# Nanobody variants against a LytTr DNA-binding domain-containing protein

The target was a LytTr DNA-binding domain-containing protein from Sphingobacteriaceae.

Target sequence: MKIRKDMNALIIAQEISESRNQETMRGTENHIFIRDTNVIRRLKLDDILFAEAMGDYVKLHTQEKLYAIHTKLKTVEERLPSCSFLRIHRSYIVALNKIDTFQGGSLQIGSRFLPVSDTYKKILNVRMNIL

Starting nanobody (VHH), numbered sequentially along the chain: DVQLVESGGGLVQPGGSLRLSCAYSGSIYSIDRMDWYRQAPGKERELVAGIPLKGSPYADSTNYADSVKGRFTISRDSAKNTVYLQMNSLKPEDTAVYYCNAVIEWYRGDINYWGQGTQVTVSS

Here is the predicted structure of the unmutated complex.
């Protein structure tokens, strides 16, 4: 491949390879980056339990730590894979595989009970794979 | 890693007023609620007043212990990262160490941070 023998062609080949990897891995991506104060930090998607809107910030509840990031919940919704995460309320996005219980319009993750808006109840029932 | 510093305590005559301040710093954007507690000697620590920090401050979503309603007012200045307790019509029964408390609601349960406290003494 000629690209490997030319600095400009190498940069273009690397960019194409990265783009192809992103497209082929989009459904299997296992992490996201957040701005945690002055640090860009990698988080495993499997460690995220739910996101909670807090004014100009979103609280990300993870297995080991809680992060407050300066963003809108809509942006978080757009960046998290929809196969694994679902918006359930104007203030909440949850990881579907982290829900412990669902009863009476409220779902439980750990010690937190989160409201499910009527708008989202139908899609949540479909996505929960209830026997 | 939330730090809380109370100030404004002191000695005051019955019927007097004091304003307590609690400056909060560190990981403050995770804080869901700020509360004032007090503890008189030989008594259990009790809630005095609380204010939510979610989104915008809510004057009508504040709560007060029955013993201080109408006399104490909790408020917030988000530009200064400070919560206040305005204490009016003070009584000897209000004598206590007053503690600022920050509550972070996490999936594993609440995380509480406490200040060192500030003494309020109401005596003639």
């Amino acid at each position: 491949m000629k690209i490997r023998k030319d600095m400009n062609a190498l940069i273009i080949a690397q960019e194409i390879s990265e783009s192809r990897n992103q497209e082929t891995m989009r459904g299997t991506e296992n992490h996201i980056f957040i701005r945690d104060t002055n640090v860009i930090r990698r988080l495993k998607l499997d460690d995220i339990l739910f996101a909670e809107a807090m004014g100009d910030y979103v609280k990300l509840h993870t297995q080991e730590k809680l992060y407050a990031i300066h963003t809108k919940l809509k942006t978080v919704e757009e960046r998290l894979p929809s196969c694994s995460f679902l918006r359930i309320h104007r203030s909440y996005i949850v990881a579907l595989n982290k829900i412990d219980t669902f009863q009476g319009g409220s779902l439980q993750i750990g010690s937190r009970f989160l409201p499910v808006s009527d708008t989202y109840k139908k899609i949540l029932n479909v996505r929960m794979n209830i026997l | 890693d939330v730090q809380l510093v109370e100030s404004g305590g002191g000695l005051v005559q019955p019927g007097g007023s004091l304003r307590l301040s609690c400056a909060y710093s560190g990981s403050i954007y995770s804080i869901d609620r700020m509360d004032w507690y007090r503890q008189a000697p030989g008594k259990e620590r009790e809630l005095v007043a609380g204010i939510p920090l979610k989104g915008s401050p809510y004057a009508d979503s504040t709560n007060y212990a029955d013993s201080v309603k109408g006399r104490f007012t909790i408020s917030r200045d988000s530009a200064k990262n400070t919560v206040y307790l305005q204490m009016n019509s003070l009584k000897p029964e209000d004598t206590a160490v007053y503690y600022c408390n920050a509550v972070i609601e996490w999936y594993r349960g609440d995380i509480n941070y406490w200040g060192q406290g500030t003494q309020v003494t109401v005596s003639s």

All structures and outcomes described here were computed, and none was measured in an experiment.

1. E105F+W106G in CDR3 ranked far lower than the starting design. The binder's E105 had rested against target R112 and hydrogen-bonded through its backbone to K59 and R112, while its W106 lay against target H61, E64, K65 and L66. The variant could not be placed reliably on the target. Glycine removes the whole indole ring and loosens the backbone, a plausible cause, although the two substitutions were not separated.

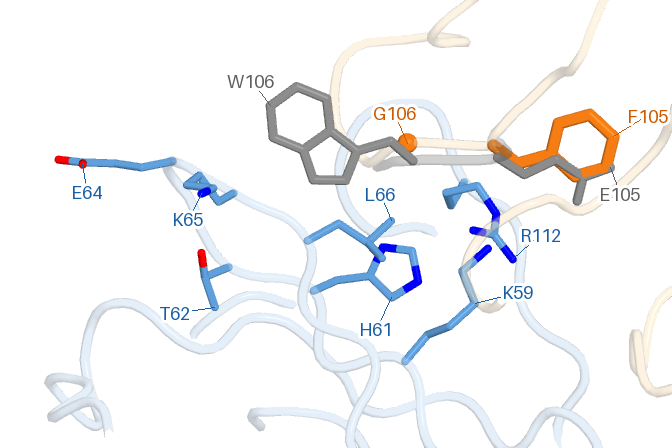
E105F+W106G near target K59, H61, L66 and R112, with old side chains in gray, new ones in orange and target residues in blue. Each close-up shows one of several predicted models, with close polar atoms joined by dashes; only those that persist from model to model count as bonds in the text.

2. G55D+G109P was predicted to diminish binding sharply, and no dependable binding mode emerged. The binder's G55 in CDR2 had made no lasting contact, but its G109 in CDR3 had formed a backbone hydrogen bond with target S111. Proline lacks an amide hydrogen and restricts the backbone, so it may have disrupted that arrangement.

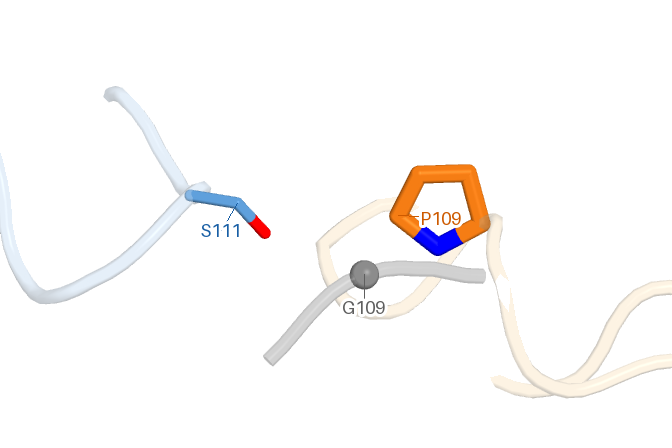
G109P beside target S111, with the variant overlaid on the earlier design's pose.

3. K54M+E105F+W106G ranked lower than the starting design. It repeated the CDR3 substitutions of variant 1 and also replaced the CDR2 lysine that had leaned on target M54. The drop was smaller this time, but the placement remained uncertain, so no contact could explain the difference.

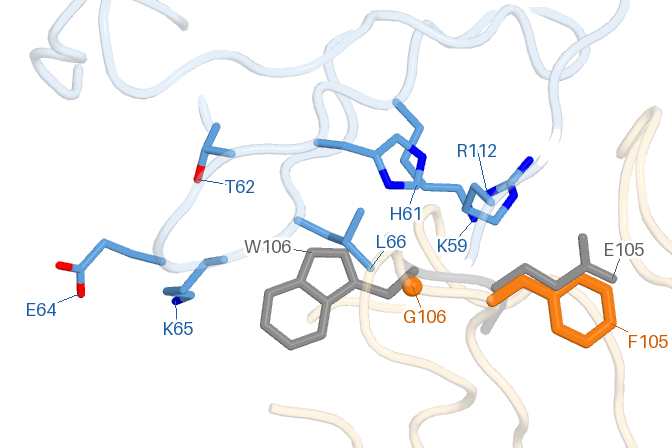
E105F+W106G among target K59, H61, E64, K65, L66 and R112.

4. S30T+Y107T was expected to hurt badly. In CDR1, the backbone of S30 had bonded to target K59. In CDR3, Y107 had packed against target L49 and Q63 and hydrogen-bonded to the Q63 backbone, while its own backbone was tied to S111. The variant had no well-defined position on the target. Threonine is probably too short to cover the tyrosine's site, though its branching could also have disturbed position 30.

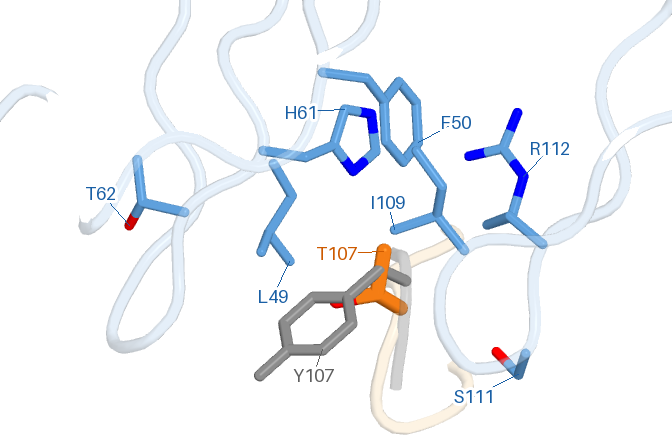
Y107T near target L49, F50, H61 and S111.

5. S30Q+D32G+I104L was predicted to destabilize the complex severely, leaving its geometry unresolved. The binder's D32 in CDR1 had formed a salt bridge with target K59, despite lying near the like-charged E52. Glycine cannot supply that charge, which may have mattered most. However, the binder's S30 had also bonded to K59, and its I104 in CDR3 had grazed K59 and L66.

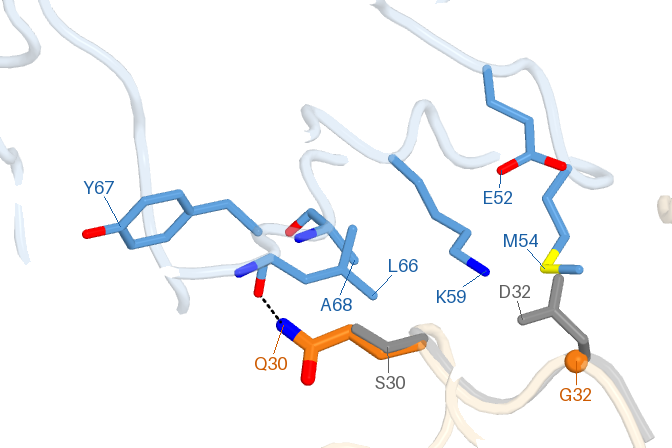
S30Q+D32G near target E52, M54, K59 and L66.

6. With D32Y+E105Q, the design ranked far lower and found no convincing orientation. Both substitutions removed a binder carboxylate from a basic part of the target: D32 had paired with K59, and E105 had lain against R112. As in variant 5, losing the salt bridge was a plausible cause that was not tested alone.

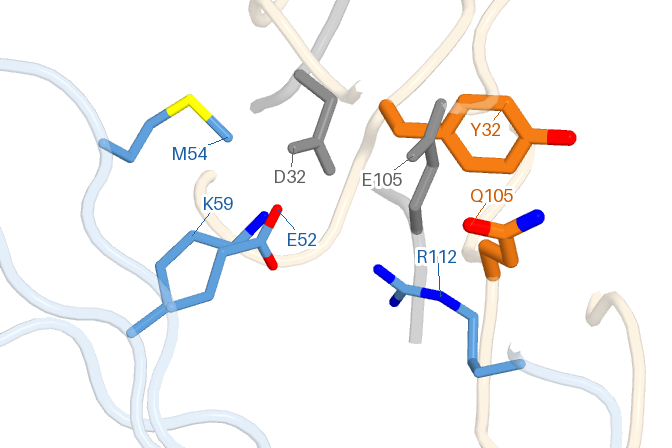
D32Y+E105Q with target E52, M54, K59 and R112.

7. K54L+E105Y+W106G was expected to hurt greatly. It replaced the side chains that had met target M54, R112 and the H61/L66 patch, and the modelled complex was unreliable. Glycine at binder position 106 was the common feature of this variant and variants 1 and 3, but each also put an aromatic ring at 105, so the two effects remained entangled.

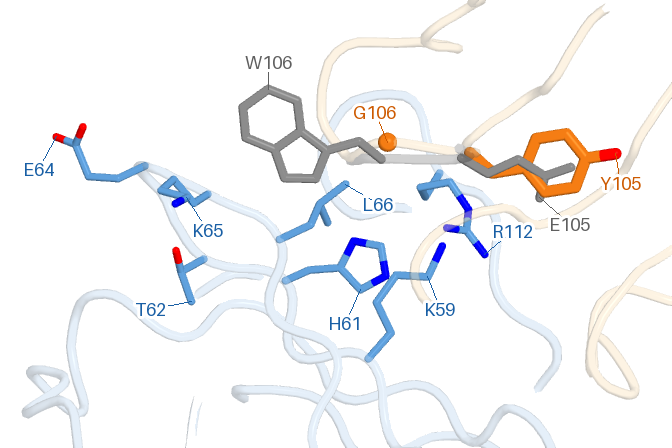
E105Y+W106G beside target K59, H61, K65, L66 and R112.

8. E105L+W106Y was predicted to boost binding and became the best design so far. The binder's L105 kept the packing and backbone bond with target R112, though not the bond to K59. Its Y106 still lay against target H61, K65 and L66, and now hydrogen-bonded to the backbone of T62, Q63 and K65, with its own backbone bonding to S111. Tyrosine offers both a flat ring and a hydroxyl, which seemed to suit this turn in the target. The gain came despite the loss of a salt bridge between binder R108 and target E64.

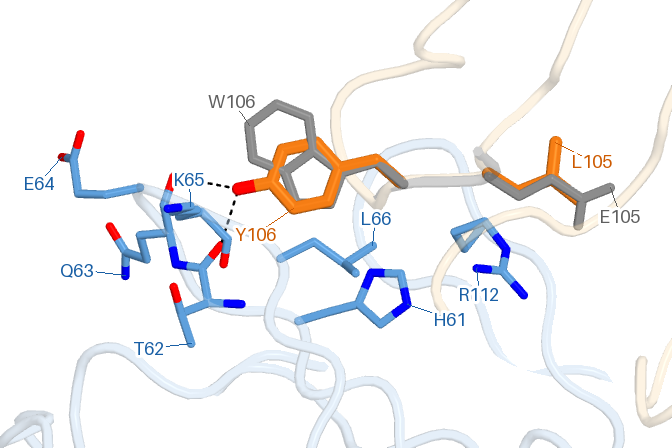
E105L+W106Y with target H61 through L66 and R112.

9. D32E+Y58L ranked far below variant 8, with no trustworthy placement. The binder's Y58 in CDR2 had hydrogen-bonded to target E52 and R112 and packed against R112, and leucine has no polar group to make such bonds. Glutamate kept the charge at binder position 32, but its extra length may have fitted poorly between target K59 and E52. Either substitution could have been responsible.

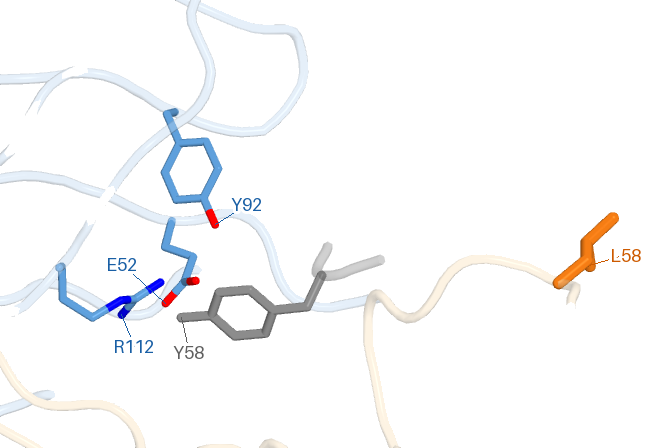
Y58L near target E52, Y92 and R112, with the variant superposed on the earlier pose.

10. G55R+Y106Q+Y107N was predicted to diminish binding greatly, and the binder's position became uncertain. The binder's G55 had by now formed a backbone-to-backbone bond with the target's own G55. The two CDR3 tyrosines had covered target L49, H61 and L66 and bonded to the backbone around Q63. Amide side chains can form hydrogen bonds, but probably could not replace the rings' broad packing surface.

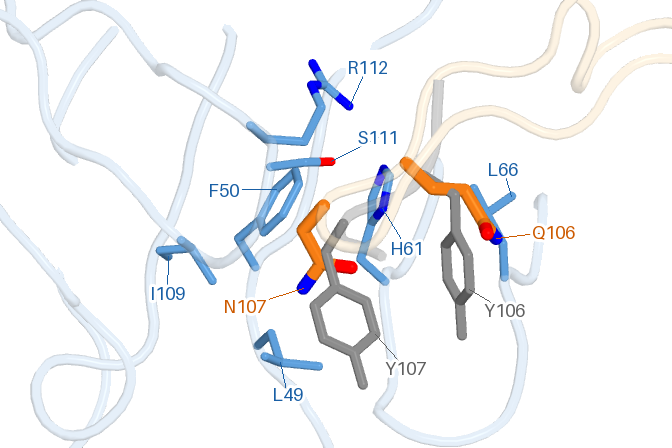
Y106Q+Y107N near target L49, H61, L66 and S111, with the variant set onto the earlier pose.

11. Y58L+Y107D was predicted to destabilize the complex severely. The variant could not be docked with confidence, so no new contacts could be read. It again removed the binder's polar link to target E52 and R112, and it put a short, charged side chain where Y107 had met the hydrophobic target L49. Both changes were chemically unpromising for those sites.

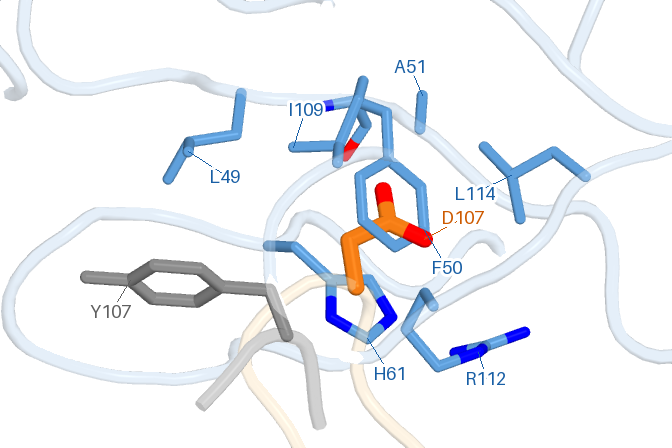
Y107D near target L49, F50, H61 and I109, with the variant overlaid on the earlier pose.

12. S30M+Y58N ranked higher than variant 8, and both substitutions were carried forward. The binder's M30 kept the backbone bond to target K59 and reached L66, Y67 and A68, a largely nonpolar stretch of strand that serine had not packed against. Its N58 only brushed target E52, Y92 and R112. Binder P57 also lost its contact with target Y92, and binder Y106 its bond to the Q63 backbone. The added packing at position 30 was the likelier source of the gain, and a ring at 58 proved dispensable in this setting.

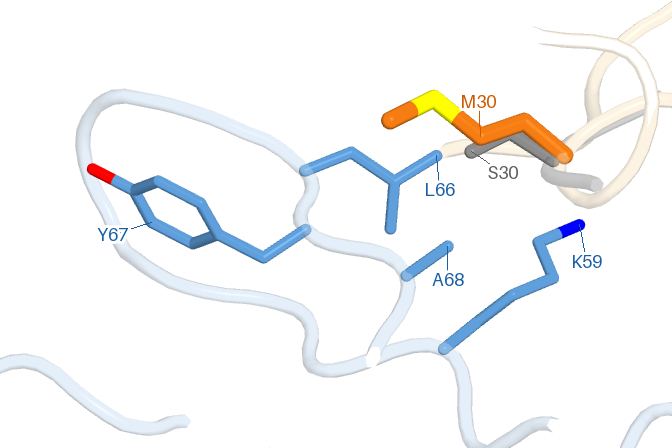
S30M with target K59, L66, Y67 and A68.

13. P57A+I104E was expected to hurt substantially relative to variant 12, and it yielded no credible binding mode. The binder's P57 in CDR2 had nestled against target E52, A53 and S91, and alanine offers less surface and less rigidity. Its I104 had made only glancing contact with target K59 and L66, but a charge there may have disturbed CDR3 or sat poorly beside the leucine.

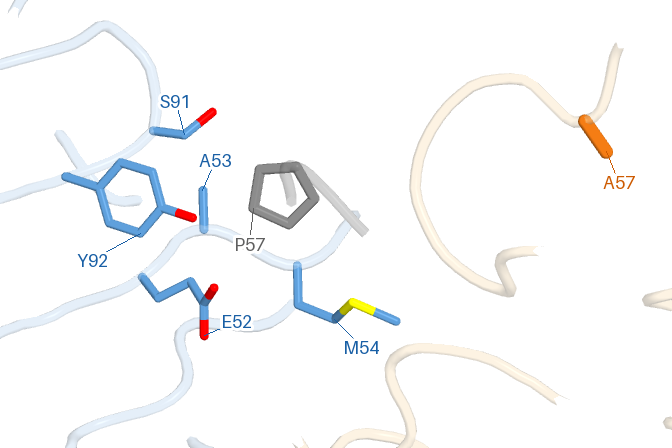
P57A near target E52, A53, M54, S91 and Y92, with the variant placed on the earlier pose.

14. G55R+P57A ranked lower than the best design so far. The binder's R55 made no persistent contact, so the backbone bond to target G55 was gone, and its A57 met target H89 instead of E52, A53 and S91. Binder S56 left target M54 while binder K54 settled against it, and L105 regained a backbone bond to target K59. These shifts suggested that CDR2 had slipped, perhaps because proline no longer held its shape.

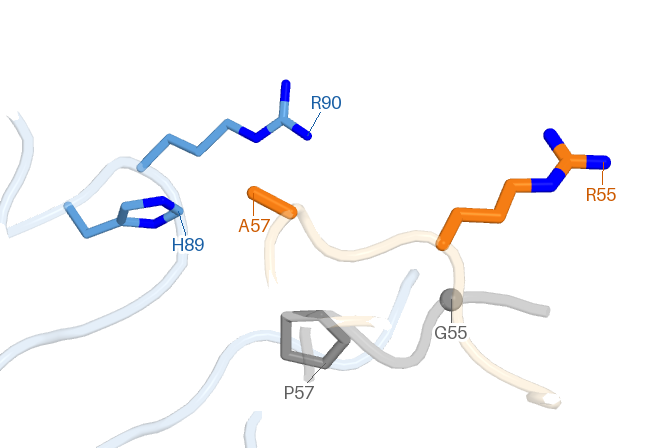
G55R+P57A with target H89 and R90, with the old binder overlaid on the new pose.

15. P57D+Y106G was predicted to diminish binding sharply, and the model did not settle on a reliable complex. Aspartate put a negative charge where the binder's proline had touched target E52. Glycine removed the tyrosine side chain that had packed against target K65 and L66 and bonded to the backbone of T62, E64 and K65. Repulsion and lost packing may both have contributed.

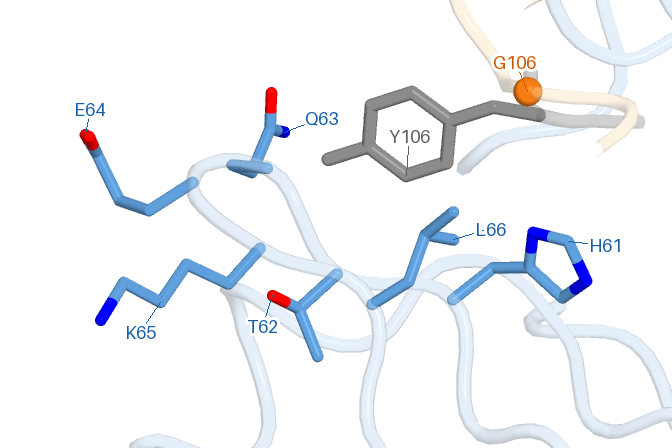
Y106G beside target H61 through L66.

16. K54P+G55R+R108K was predicted to stabilize the complex, and it replaced variant 12 as the best design so far. The binder's K54 had scarcely reached target M54, and P54 made no regular contact. Its R55, however, packed against M54 and kept the backbone bond to target G55, while K108 bonded to the target Q63 backbone as arginine had. Elsewhere, binder M30 gained packing and L105 a backbone bond with target K59, and binder N58 bonded to R112. Unlike in variant 14, R55 was flanked by prolines at 54 and 57, which may have positioned it to use its long aliphatic stem.

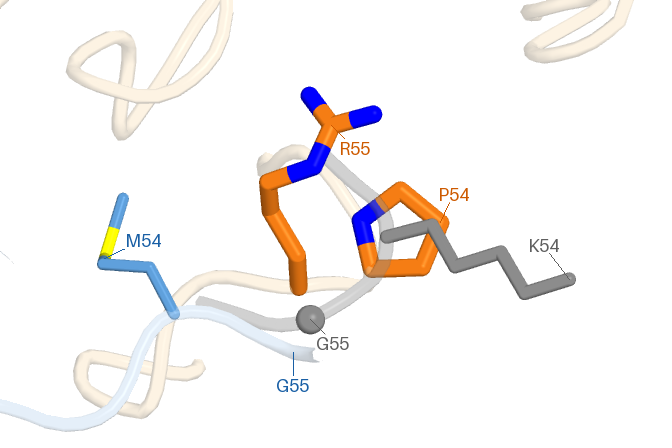
K54P+G55R beside target M54 and G55.

17. R55Y+K108S ranked lower than variant 16. The binder's Y55 packed against target M54 and G55 but lacked the backbone bond to G55. Its S108 only skimmed target S111, apparently too short to reach the Q63 backbone as lysine had. Hydrogen bonds were thus lost at both sites, and the ring's packing did not seem to compensate.

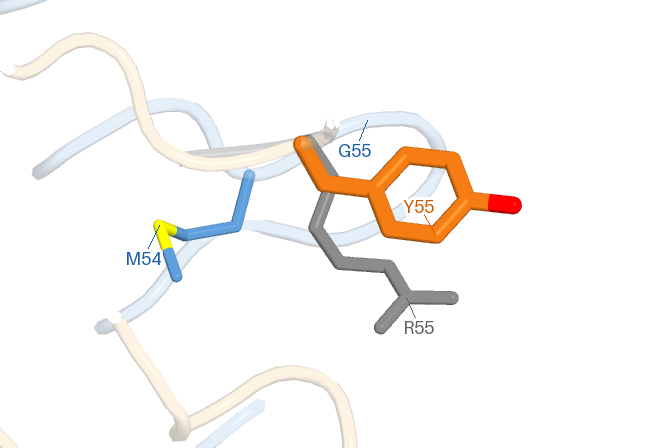
R55Y against target M54 and G55.

18. M30L+L105Y was expected to help relative to variant 16, and both substitutions were kept. The binder's L30 retained the backbone bond to target K59 and packed against K59, L66 and A68, though no longer Y67. Its Y105 lay against target R112 and kept the backbone bond to K59, but not the one to R112. Binder Y106 gained a bond to the target E64 backbone and stopped packing against H61, while binder Y107 lost contacts with F50 and H61. These exchanges did not clearly explain the gain, although an aromatic ring can pair favorably with arginine. Since Y105 was accepted here, W106G became the likelier liability in variant 7.

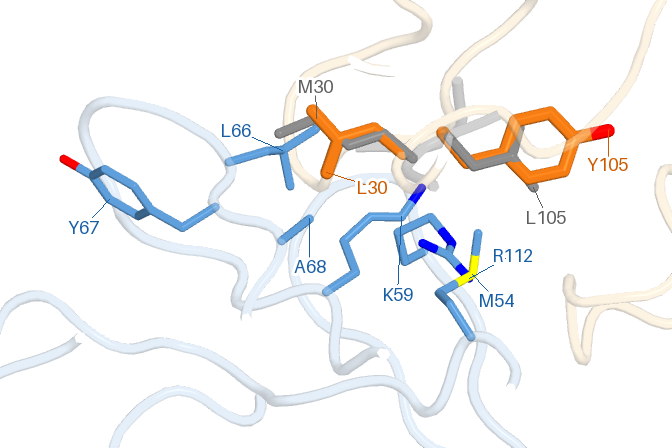
M30L+L105Y with target M54, K59, L66, Y67, A68 and R112.

Variant 18 was the best design overall. It ranked far higher than the start, had a confidently predicted interface, and carried S30L+K54P+G55R+Y58N+E105Y+W106Y+R108K.

Final sequence: DVQLVESGGGLVQPGGSLRLSCAYSGSIYLIDRMDWYRQAPGKERELVAGIPLPRSPNADSTNYADSVKGRFTISRDSAKNTVYLQMNSLKPEDTAVYYCNAVIYYYKGDINYWGQGTQVTVSS

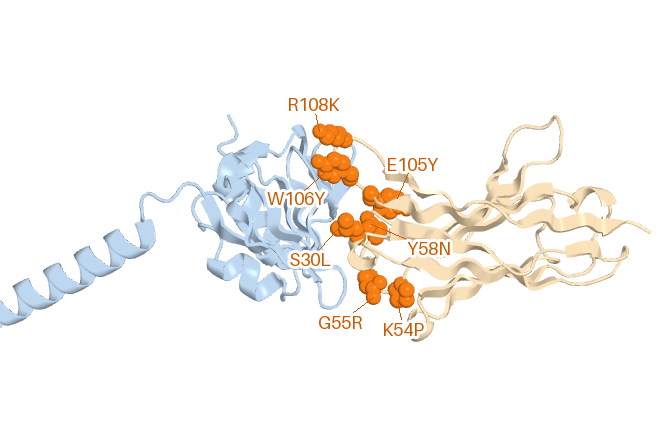
The whole final complex, with the target in pale blue, the binder in pale orange and the side chains that differ from the start as orange spheres.

The predictions favored a binder that engaged this target with all three loops, although the role of each position was inferred from combined substitutions. In CDR3, they favored tyrosines at 106 and 107, packing against target L49, K65 and L66 and bonding to the backbone from T62 to K65. Position 105 suited leucine or tyrosine against target R112, position 108 a long basic side chain reaching the Q63 backbone, and position 109 a glycine bonded to S111.

In CDR1, the preferred designs had a hydrophobic side chain at 30 against target L66 and A68, and they retained D32 paired with target K59 and Y29 on target Y57. In CDR2, they had P57 against target E52, A53 and S91, a polar residue at 58 near target E52 and R112, and R55 against target M54, with proline at binder position 54.

The predictions disfavored variants with glycine or glutamine at binder position 106, small polar residues at 107, proline at 109, leucine at 58, glutamate at 104, tyrosine at 55 together with serine at 108, or any of the tested replacements for D32 and P57.